Interviewer: What surface does this minibinder cover?

Designer: A patch of helices and loops on bacterial phosphoglycolate phosphatase, where exposed hydrophobic side chains lie among charged ones. All structures and binding effects here are computed, not measured.

Interviewer: The target sequence is: MNSPKKANIMDTSAIKAVVFDCDGVMFDTALANRKFYNDLLAAFNKAPLDDEQFKNIHMMTVRAAVEYLYPEMDDHQPVYKMIKSIGYESVVPLMLMEPGLIELLDAIKQAGLVRGVATNRTNTMGRVLIEHKLKKSFDIVVTASDVANPKPFPDQLEKIMGAYALVPKQLVFIGDSIYDKKAAESAGTWFIAFKQPGLEAHAHAVSMDEVGGLLKLSKYNS

The starting binder is: MTDEEYKEGYNEFEAELDEYHEGVKKGRHSQEVPDYLMDKFMDLWTRIEDKDQKQELFDLLNLYF

Predicted complex (target, then binder):
């Protein structure tokens, strides 16, 4: 038997590269988002989020969050402009590394596989790597500014494949959003959805241990 | 595409985002971007040559998602 031709069955024996999205995969960003919205509220002389507000807003889109936090404003354009002005540099230290990431990166390296990042972050990705001591943990890091068309387009994954002379079925991309799914789909690579059971993917994981198991790395296959 | 065509495409896409957002507010829609809106974004994006216009469209999508 072999059903290796079914599109939904990942062939781990051919994989040569494991590529991660940053936010929502390598890092839990909930506390960073809380700080971000507190800075936004402070810019308009409003009190910081209480626990119930934080619980609600963590699940909201930016537009929904702004409408929730600034219901008194008829025009939210000043808030959207402030969002662009604040940016995300000051909240990088509040990003929480996903448990088991370092161990998984070491196992991928020991298996002789390429370790990559494909992220829509631009200028802050370098700071993330330095702040969280990950500069030496990846062989290649491709940000949105490194390509003409960032995710959901395939450009970042194609750049990695080009650098290592890989075909699409030799790369697995681990992401948490439709941007990531579409990028992998367009590039023809494997896609693992991280902590997103409703996102269509070749496989799903809720922890780095499960990713290691899905990749059939020796540390995880007992 | 021309600046006029871009402006028309942007406004049309924004209207579709607004309509979806109303569904989110009423609990009818997921807060994740649906496939059809992502496909519309990607189609419009590929027809834009001006980098500032591309950035504007990307920022618009991120505002809602």
């Amino acid at each position: 038997m072999n059903s290796p031709k079914k599109a939904n069955i990942m062939d781990t024996s051919a994989i040569k590269a494991v590529v991660f999205d940053c936010d929502g995969v390598m890092f839990d960003t909930a506390l960073a988002n809380r700080k971000f919205y507190n800075d936004l509220l402070a810019a308009f002389n409003k009190a910081p989020l209480d626990d119930e507000q934080f619980k609600n807003i963590h699940m909201m889109t930016v537009r929904a969050a702004v409408e929730y936090l600034y219901p008194e404003m008829d025009d939210h354009q000043p808030v959207y402009k402030m969002i662009k002005s604040i940016g995300y540099e000051s909240v990088v230290p509040l990003m929480l590394m996903e448990p088991g990431l370092i161990e998984l990166l070491d196992a991928i390296k020991q298996a002789g596989l390429v370790r990559g990042v494909a992220t829509n972050r631009t200028n802050t990705m370098g700071r993330v790597l330095i702040e969280h001591k990950l500069k030496k943990s990846f062989d290649i890091v491709v940000t949105a500014s490194d390509v003409a068309n960032p995710k959901p387009f395939p450009d970042q994954l194609e750049k990695i494949m080009g650098a290592y002379a890989l075909v699409p079925k030799q790369l697995v991309f681990i992401g948490d959003s439709i941007y990531d799914k579409k990028a992998a789909e367009s590039a023809g690579t494997w896609f693992i959805a991280f902590k997103q059971p409703g996102l269509e993917a070749h496989a799903h994981a809720v922890s780095m241990d499960e990713v290691g198991g899905l990749l059939k790395l020796s540390k995880y296959n007992s | 595409m021309t600046d006029e065509e871009y402006k028309e495409g942007y406004n049309e896409f924004e209207a579709e985002l607004d309509e979806y957002h109303e569904g989110v507010k009423k609990g009818r829609h997921s807060q994740e971007v649906p496939d059809y809106l992502m496909d519309k974004f990607m189609d419009l994006w590929t027809r834009i040559e001006d980098k500032d216009q591309k950035q504007e469209l990307f920022d618009l999508l991120n505002l809602y998602f």

What happens with valine 33 to isoleucine, phenylalanine 41 to valine and methionine 42 to glutamine, in the binder's second helix?

Designer: That mutant is predicted to be strongly deleterious. The original residues rest against target Ile178, Pro152 and Phe153. Smaller or more polar replacements at 41 and 42 may cover these poorly, but no reliable binding mode emerges.

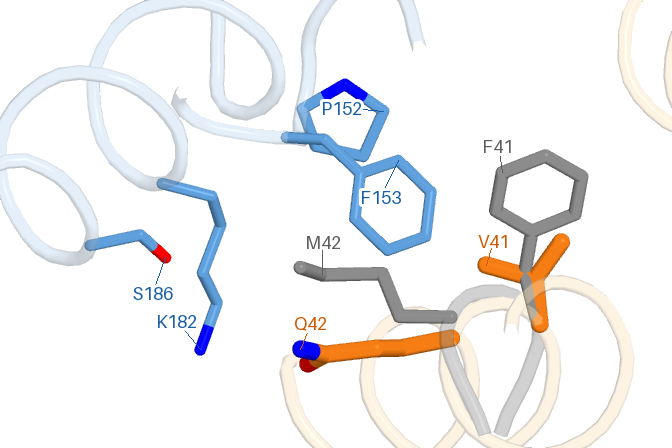
Methionine 42 to glutamine and phenylalanine 41 to valine, overlaid on the earlier pose near target Pro152 and Phe153, with old side chains gray, new ones orange and target residues blue. In every panel, a dashed line is a polar contact in that particular model; a bond that most other predictions lack is treated as absent in the text.

Interviewer: And glutamine 31 to asparagine with, in the third helix, phenylalanine 58 to methionine?

Designer: The pair is predicted to be beneficial and becomes the current lead. Position 31 shifts its hydrogen bond from the backbone of target Thr61 to that of Met59, while position 58 eases off target Tyr179. Binder Lys25 gains a salt bridge to target Glu67, which may help.

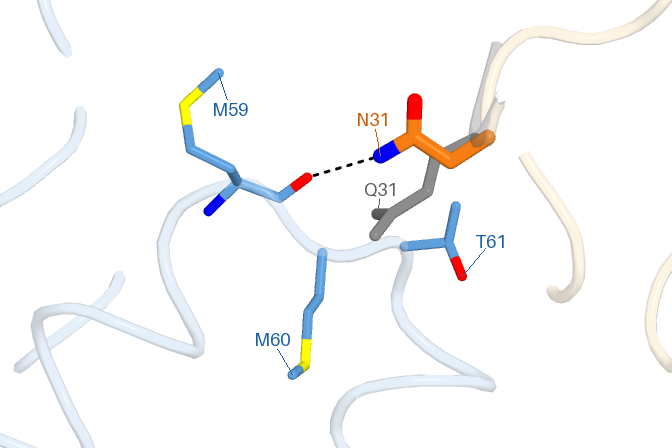
Glutamine 31 to asparagine beside target Met59, Met60 and Thr61.

Interviewer: On that lead, what about valine 33 to isoleucine, proline 34 to serine and leucine 57 to valine?

Designer: This mutant is predicted to bind much more tightly and becomes the current lead. Packing against target Ile178 passes from position 33 to 34, and position 57 makes no lasting contact. Removing proline may relax the helix, but the contacts don't explain the gain.

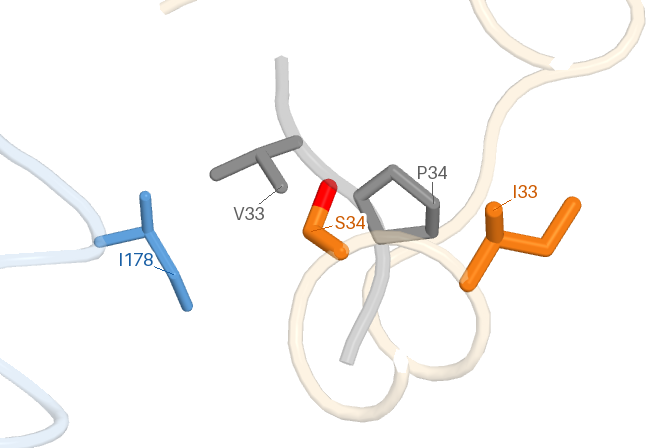
Proline 34 to serine and valine 33 to isoleucine near target Ile178.

Interviewer: Methionine 38 to isoleucine with tryptophan 45 to leucine?

Designer: Weaker binding is predicted. Ile38 keeps methionine's partners, but Leu45 loses target Asn149 and Pro150, retaining only Phe153. Tryptophan's broad, hydrogen-bonding ring probably suits that loop better.

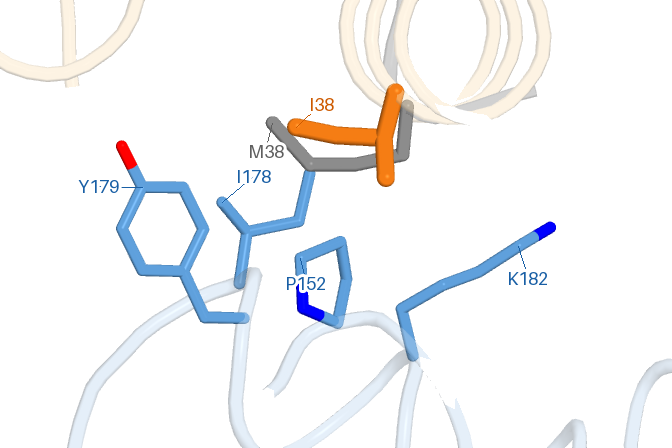
Methionine 38 to isoleucine among target Pro152, Ile178, Tyr179 and Lys182.

Interviewer: How about histidine 21 to tryptophan and lysine 25 to glycine in the first helix, plus tryptophan 45 to arginine?

Designer: Together they are predicted to be deleterious. The first helix loses its hydrogen bond and salt bridge to target Glu67. Arg45 hydrogen-bonds to the target loop but leaves its Pro150. Any of these losses could matter.

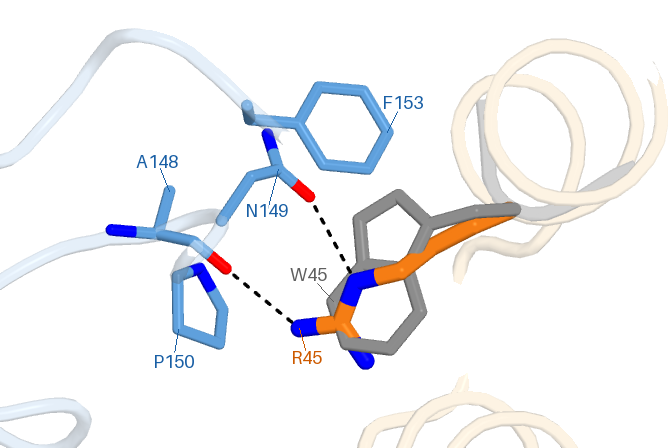
Tryptophan 45 to arginine beside target Ala148, Asn149, Pro150 and Phe153.

Interviewer: Aspartate 18 to glutamate and methionine 38 to valine?

Designer: That mutant is predicted to bind much more weakly. Glu18 still pairs with target Arg63, and Val38 keeps the same neighbours, so the contacts reveal little. A short, beta-branched residue may fit less snugly and favor the helix less.

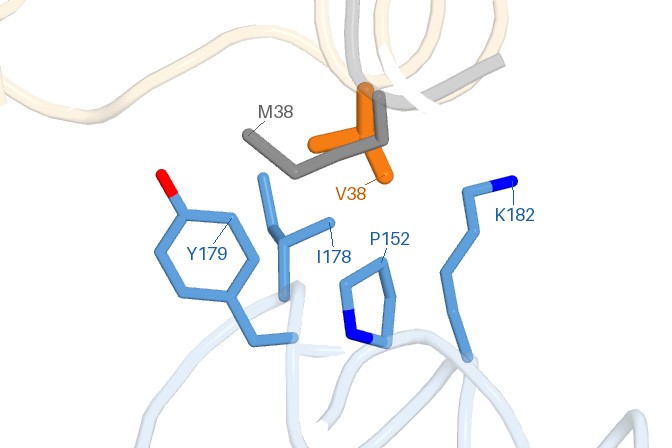
Methionine 38 to valine among target Pro152, Ile178, Tyr179 and Lys182.

Interviewer: What of phenylalanine 41 to methionine, asparagine 62 to serine and phenylalanine 65 to leucine?

Designer: The prediction is strongly deleterious. Met41 still meets target Pro152, but Ser62 loses the hydrogen bond to target Tyr179, and terminal Leu65 leaves target Ile178. Both may lack the reach.

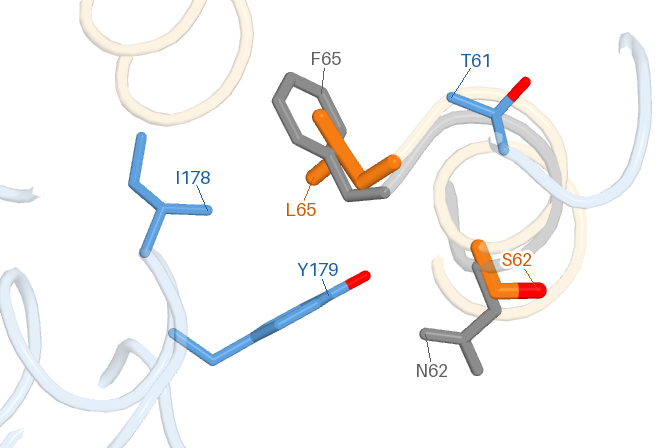
Phenylalanine 65 to leucine and asparagine 62 to serine near target Ile178 and Tyr179.

Interviewer: Aspartate 35 to glutamate, tyrosine 64 to asparagine and phenylalanine 65 to asparagine?

Designer: These are predicted to be deleterious. Glu35 adds a salt bridge to target Lys182, but removing the rings costs packing against target Arg63 and Ile178, which may outweigh it.

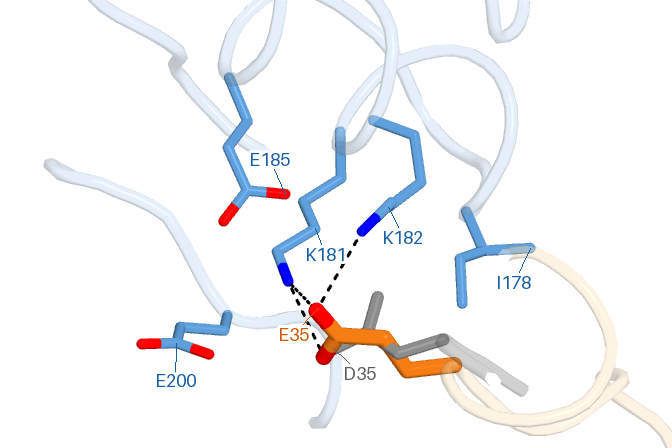
Aspartate 35 to glutamate near target Lys181, Lys182, Glu185 and Glu200.

Interviewer: And methionine 42 to isoleucine, leucine 61 to phenylalanine and asparagine 62 to glutamine?

Designer: This mutant is predicted to bind more weakly. Positions 42 and 61 keep their partners, while Gln62 loses the hydrogen bond to target Tyr179. Serine loses it too, suggesting that asparagine's length fits.

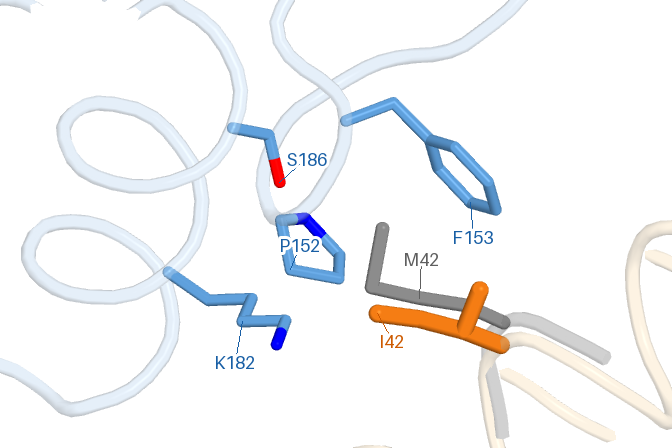
Methionine 42 to isoleucine beside target Pro152, Phe153 and Lys182.

Interviewer: Phenylalanine 41 to tyrosine with leucine 61 to tyrosine?

Designer: Much weaker binding is predicted. Both keep their contacts, with Tyr41 also reaching target Tyr179 and Tyr61 target Ile178. The extra bulk and hydroxyls may sit poorly on this hydrophobic patch.

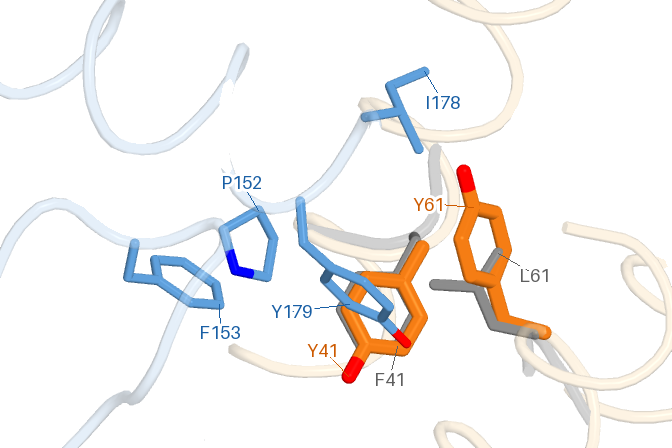
Phenylalanine 41 to tyrosine and leucine 61 to tyrosine near target Pro152, Ile178 and Tyr179.

Interviewer: What about aspartate 35 to isoleucine, methionine 38 to glutamate and methionine 42 to leucine?

Designer: They are predicted to be strongly deleterious, and the binder cannot be placed reliably. Isoleucine cannot keep aspartate's salt bridge to target Lys181, and Glu38 would probably bury a charge against target Pro152, Ile178 and Tyr179.

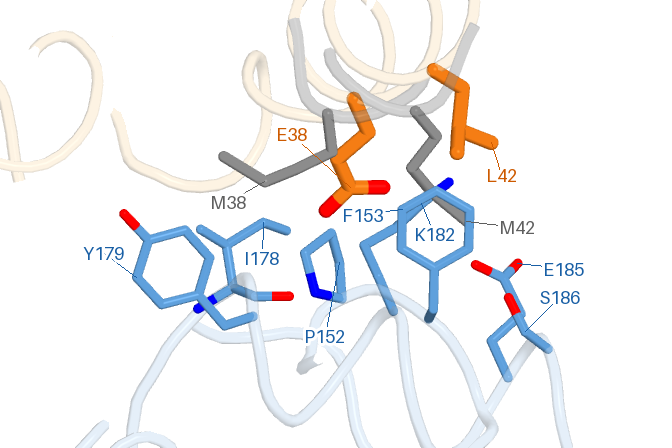
Methionine 38 to glutamate and methionine 42 to leucine, overlaid on the earlier pose near target Pro152, Phe153 and Tyr179.

Interviewer: Aspartate 35 to tryptophan and methionine 42 to serine?

Designer: That pair is predicted to be deleterious. Trp35 trades the salt bridge to target Lys181 for packing, while Ser42 keeps target Phe153 but loses Pro152 and Lys182, plausibly leaving a gap.

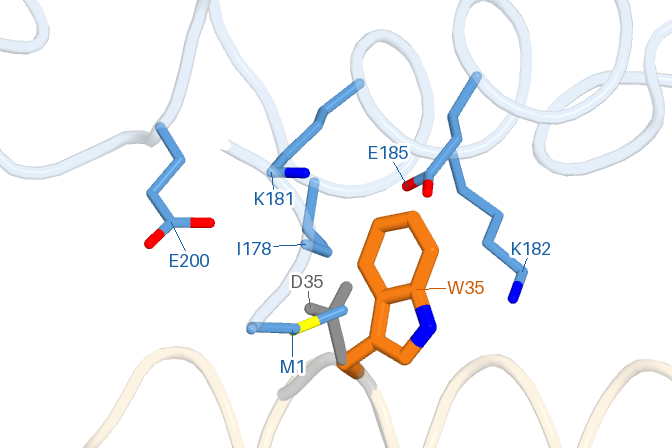
Aspartate 35 to tryptophan beside target Ile178, Lys181, Lys182 and Glu185.

Interviewer: Asparagine 62 to glycine with leucine 63 to tyrosine?

Designer: The mutant is predicted to bind far more weakly. Both positions disengage, losing the hydrogen bond to target Tyr179, backbone pairing with target Val62 and Arg63, and packing against target Val62 and Tyr80. This segment looks like an anchor.

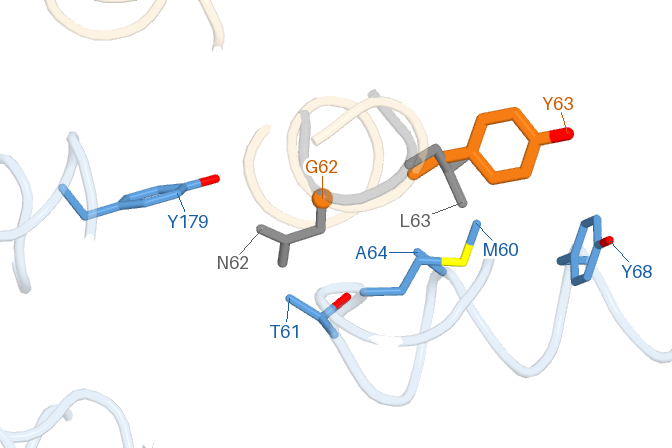
Leucine 63 to tyrosine and asparagine 62 to glycine near target Thr61 and Tyr179, with the old binder overlaid on the new pose.

Interviewer: How do aspartate 35 to serine and phenylalanine 65 to glycine fare?

Designer: The predicted effect is deleterious. Ser35 exchanges the salt bridge to target Lys181 for a hydrogen bond to neighbouring Lys182, and Gly65 gives up target Ile178 and Tyr179. New hydrogen bonds elsewhere apparently don't compensate.

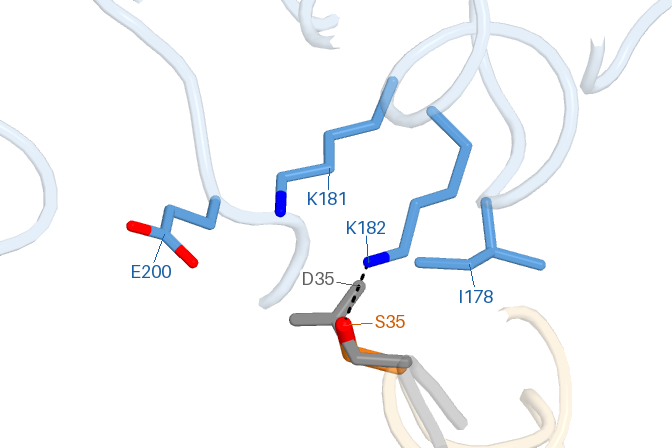
Aspartate 35 to serine near target Lys181 and Lys182.

Interviewer: Lysine 25 to arginine and aspartate 35 to valine?

Designer: Binding is predicted to be much weaker. Arg25 still pairs with target Glu67, but Val35 touches target Ile178 instead of bridging to Lys181, and binder Asn62 loses target Tyr179. Those polar losses may contribute.

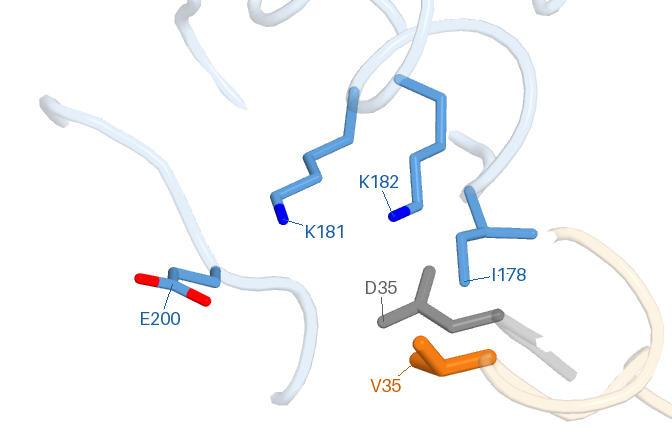
Aspartate 35 to valine near target Ile178 and Lys181.

Interviewer: Leucine 63 to phenylalanine with tyrosine 64 to isoleucine?

Designer: These substitutions are predicted to be deleterious. The binder shifts, taking Phe63 to target Met59 and Met60, and Ile64 to target Asn33, Tyr37 and Tyr88. The backbone pairing disappears, as does binder Asp18's salt bridge to target Arg63, suggesting a poorer fit.

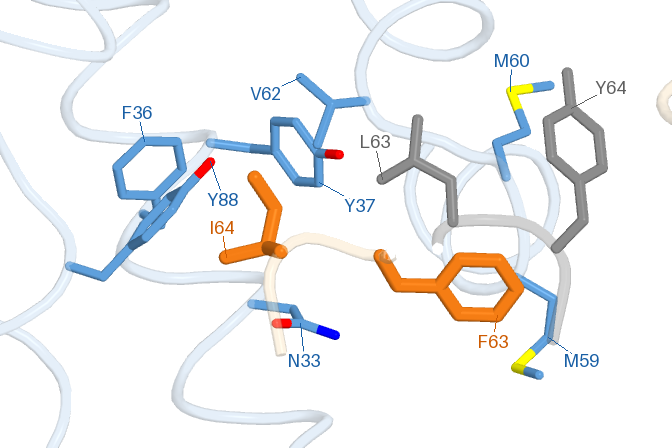
Leucine 63 to phenylalanine and tyrosine 64 to isoleucine near target Tyr37, Met59 and Met60, with the old binder overlaid on the new pose.

Interviewer: And lysine 25 to glutamate with tyrosine 64 to asparagine?

Designer: That mutant is predicted to bind more weakly than the current lead. Glu25 probably repels target Glu67, lysine's former partner. Asn64 keeps the hydrogen bond to target Arg63 but lacks the ring's packing.

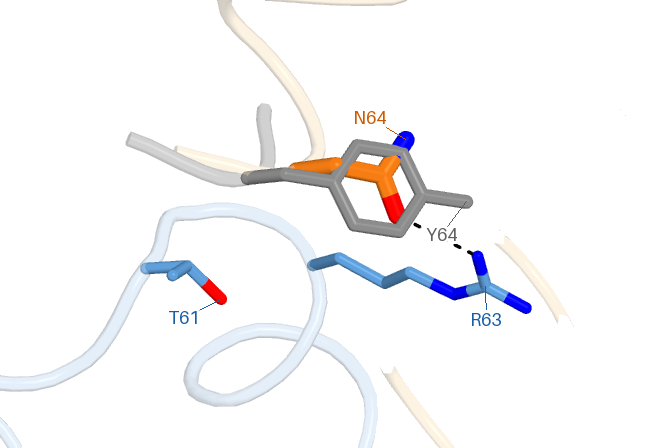
Tyrosine 64 to asparagine beside target Thr61 and Arg63.

Interviewer: Which design comes out best?

Designer: The one carrying glutamine 31 to asparagine, valine 33 to isoleucine, proline 34 to serine, leucine 57 to valine and phenylalanine 58 to methionine. It is predicted to bind much more tightly than the start, with a confidently modelled interface.

Its sequence is: MTDEEYKEGYNEFEAELDEYHEGVKKGRHSNEISDYLMDKFMDLWTRIEDKDQKQEVMDLLNLYF

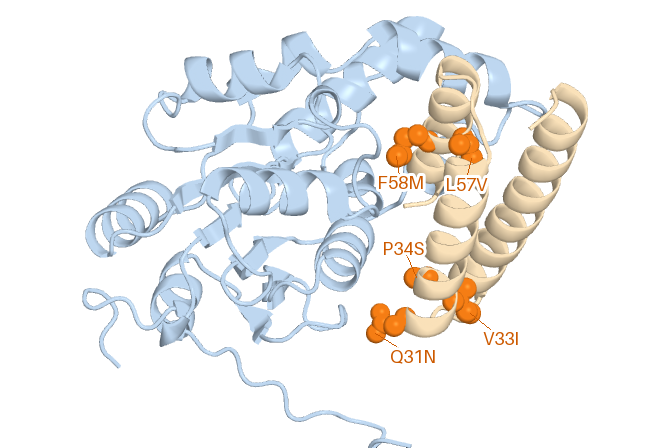
The final complex, with the target pale blue, the binder pale orange and substituted side chains as orange spheres.

Interviewer: So what does this target want from a binder?

Designer: The substitutions come in groups, so individual preferences are inferences. The predictions favor hydrophobic cover over target Pro152, Phe153, Ile178 and Tyr179: flexible methionines at binder positions 38 and 42, phenylalanines at 41 and 65, tryptophan at 45 and leucine at 61. They also favor the combination with serine replacing proline at 34.

Around that patch, they favor complementary charges, with binder Asp18, Lys25, Asp35, Asp39 and Asp59 facing target Arg63, Glu67, Lys181, Lys182 and Lys84, respectively. Near the binder's end, they favor Asn62's short amide for hydrogen bonding, Leu63 for packing and backbone pairing, and Tyr64's ring against target Arg63.

They argue against beta-branched or charged residues at binder position 38, polar ones at 42, paired tyrosines at 41 and 61, aromatics at 63, and giving up Asp35 or the terminal rings.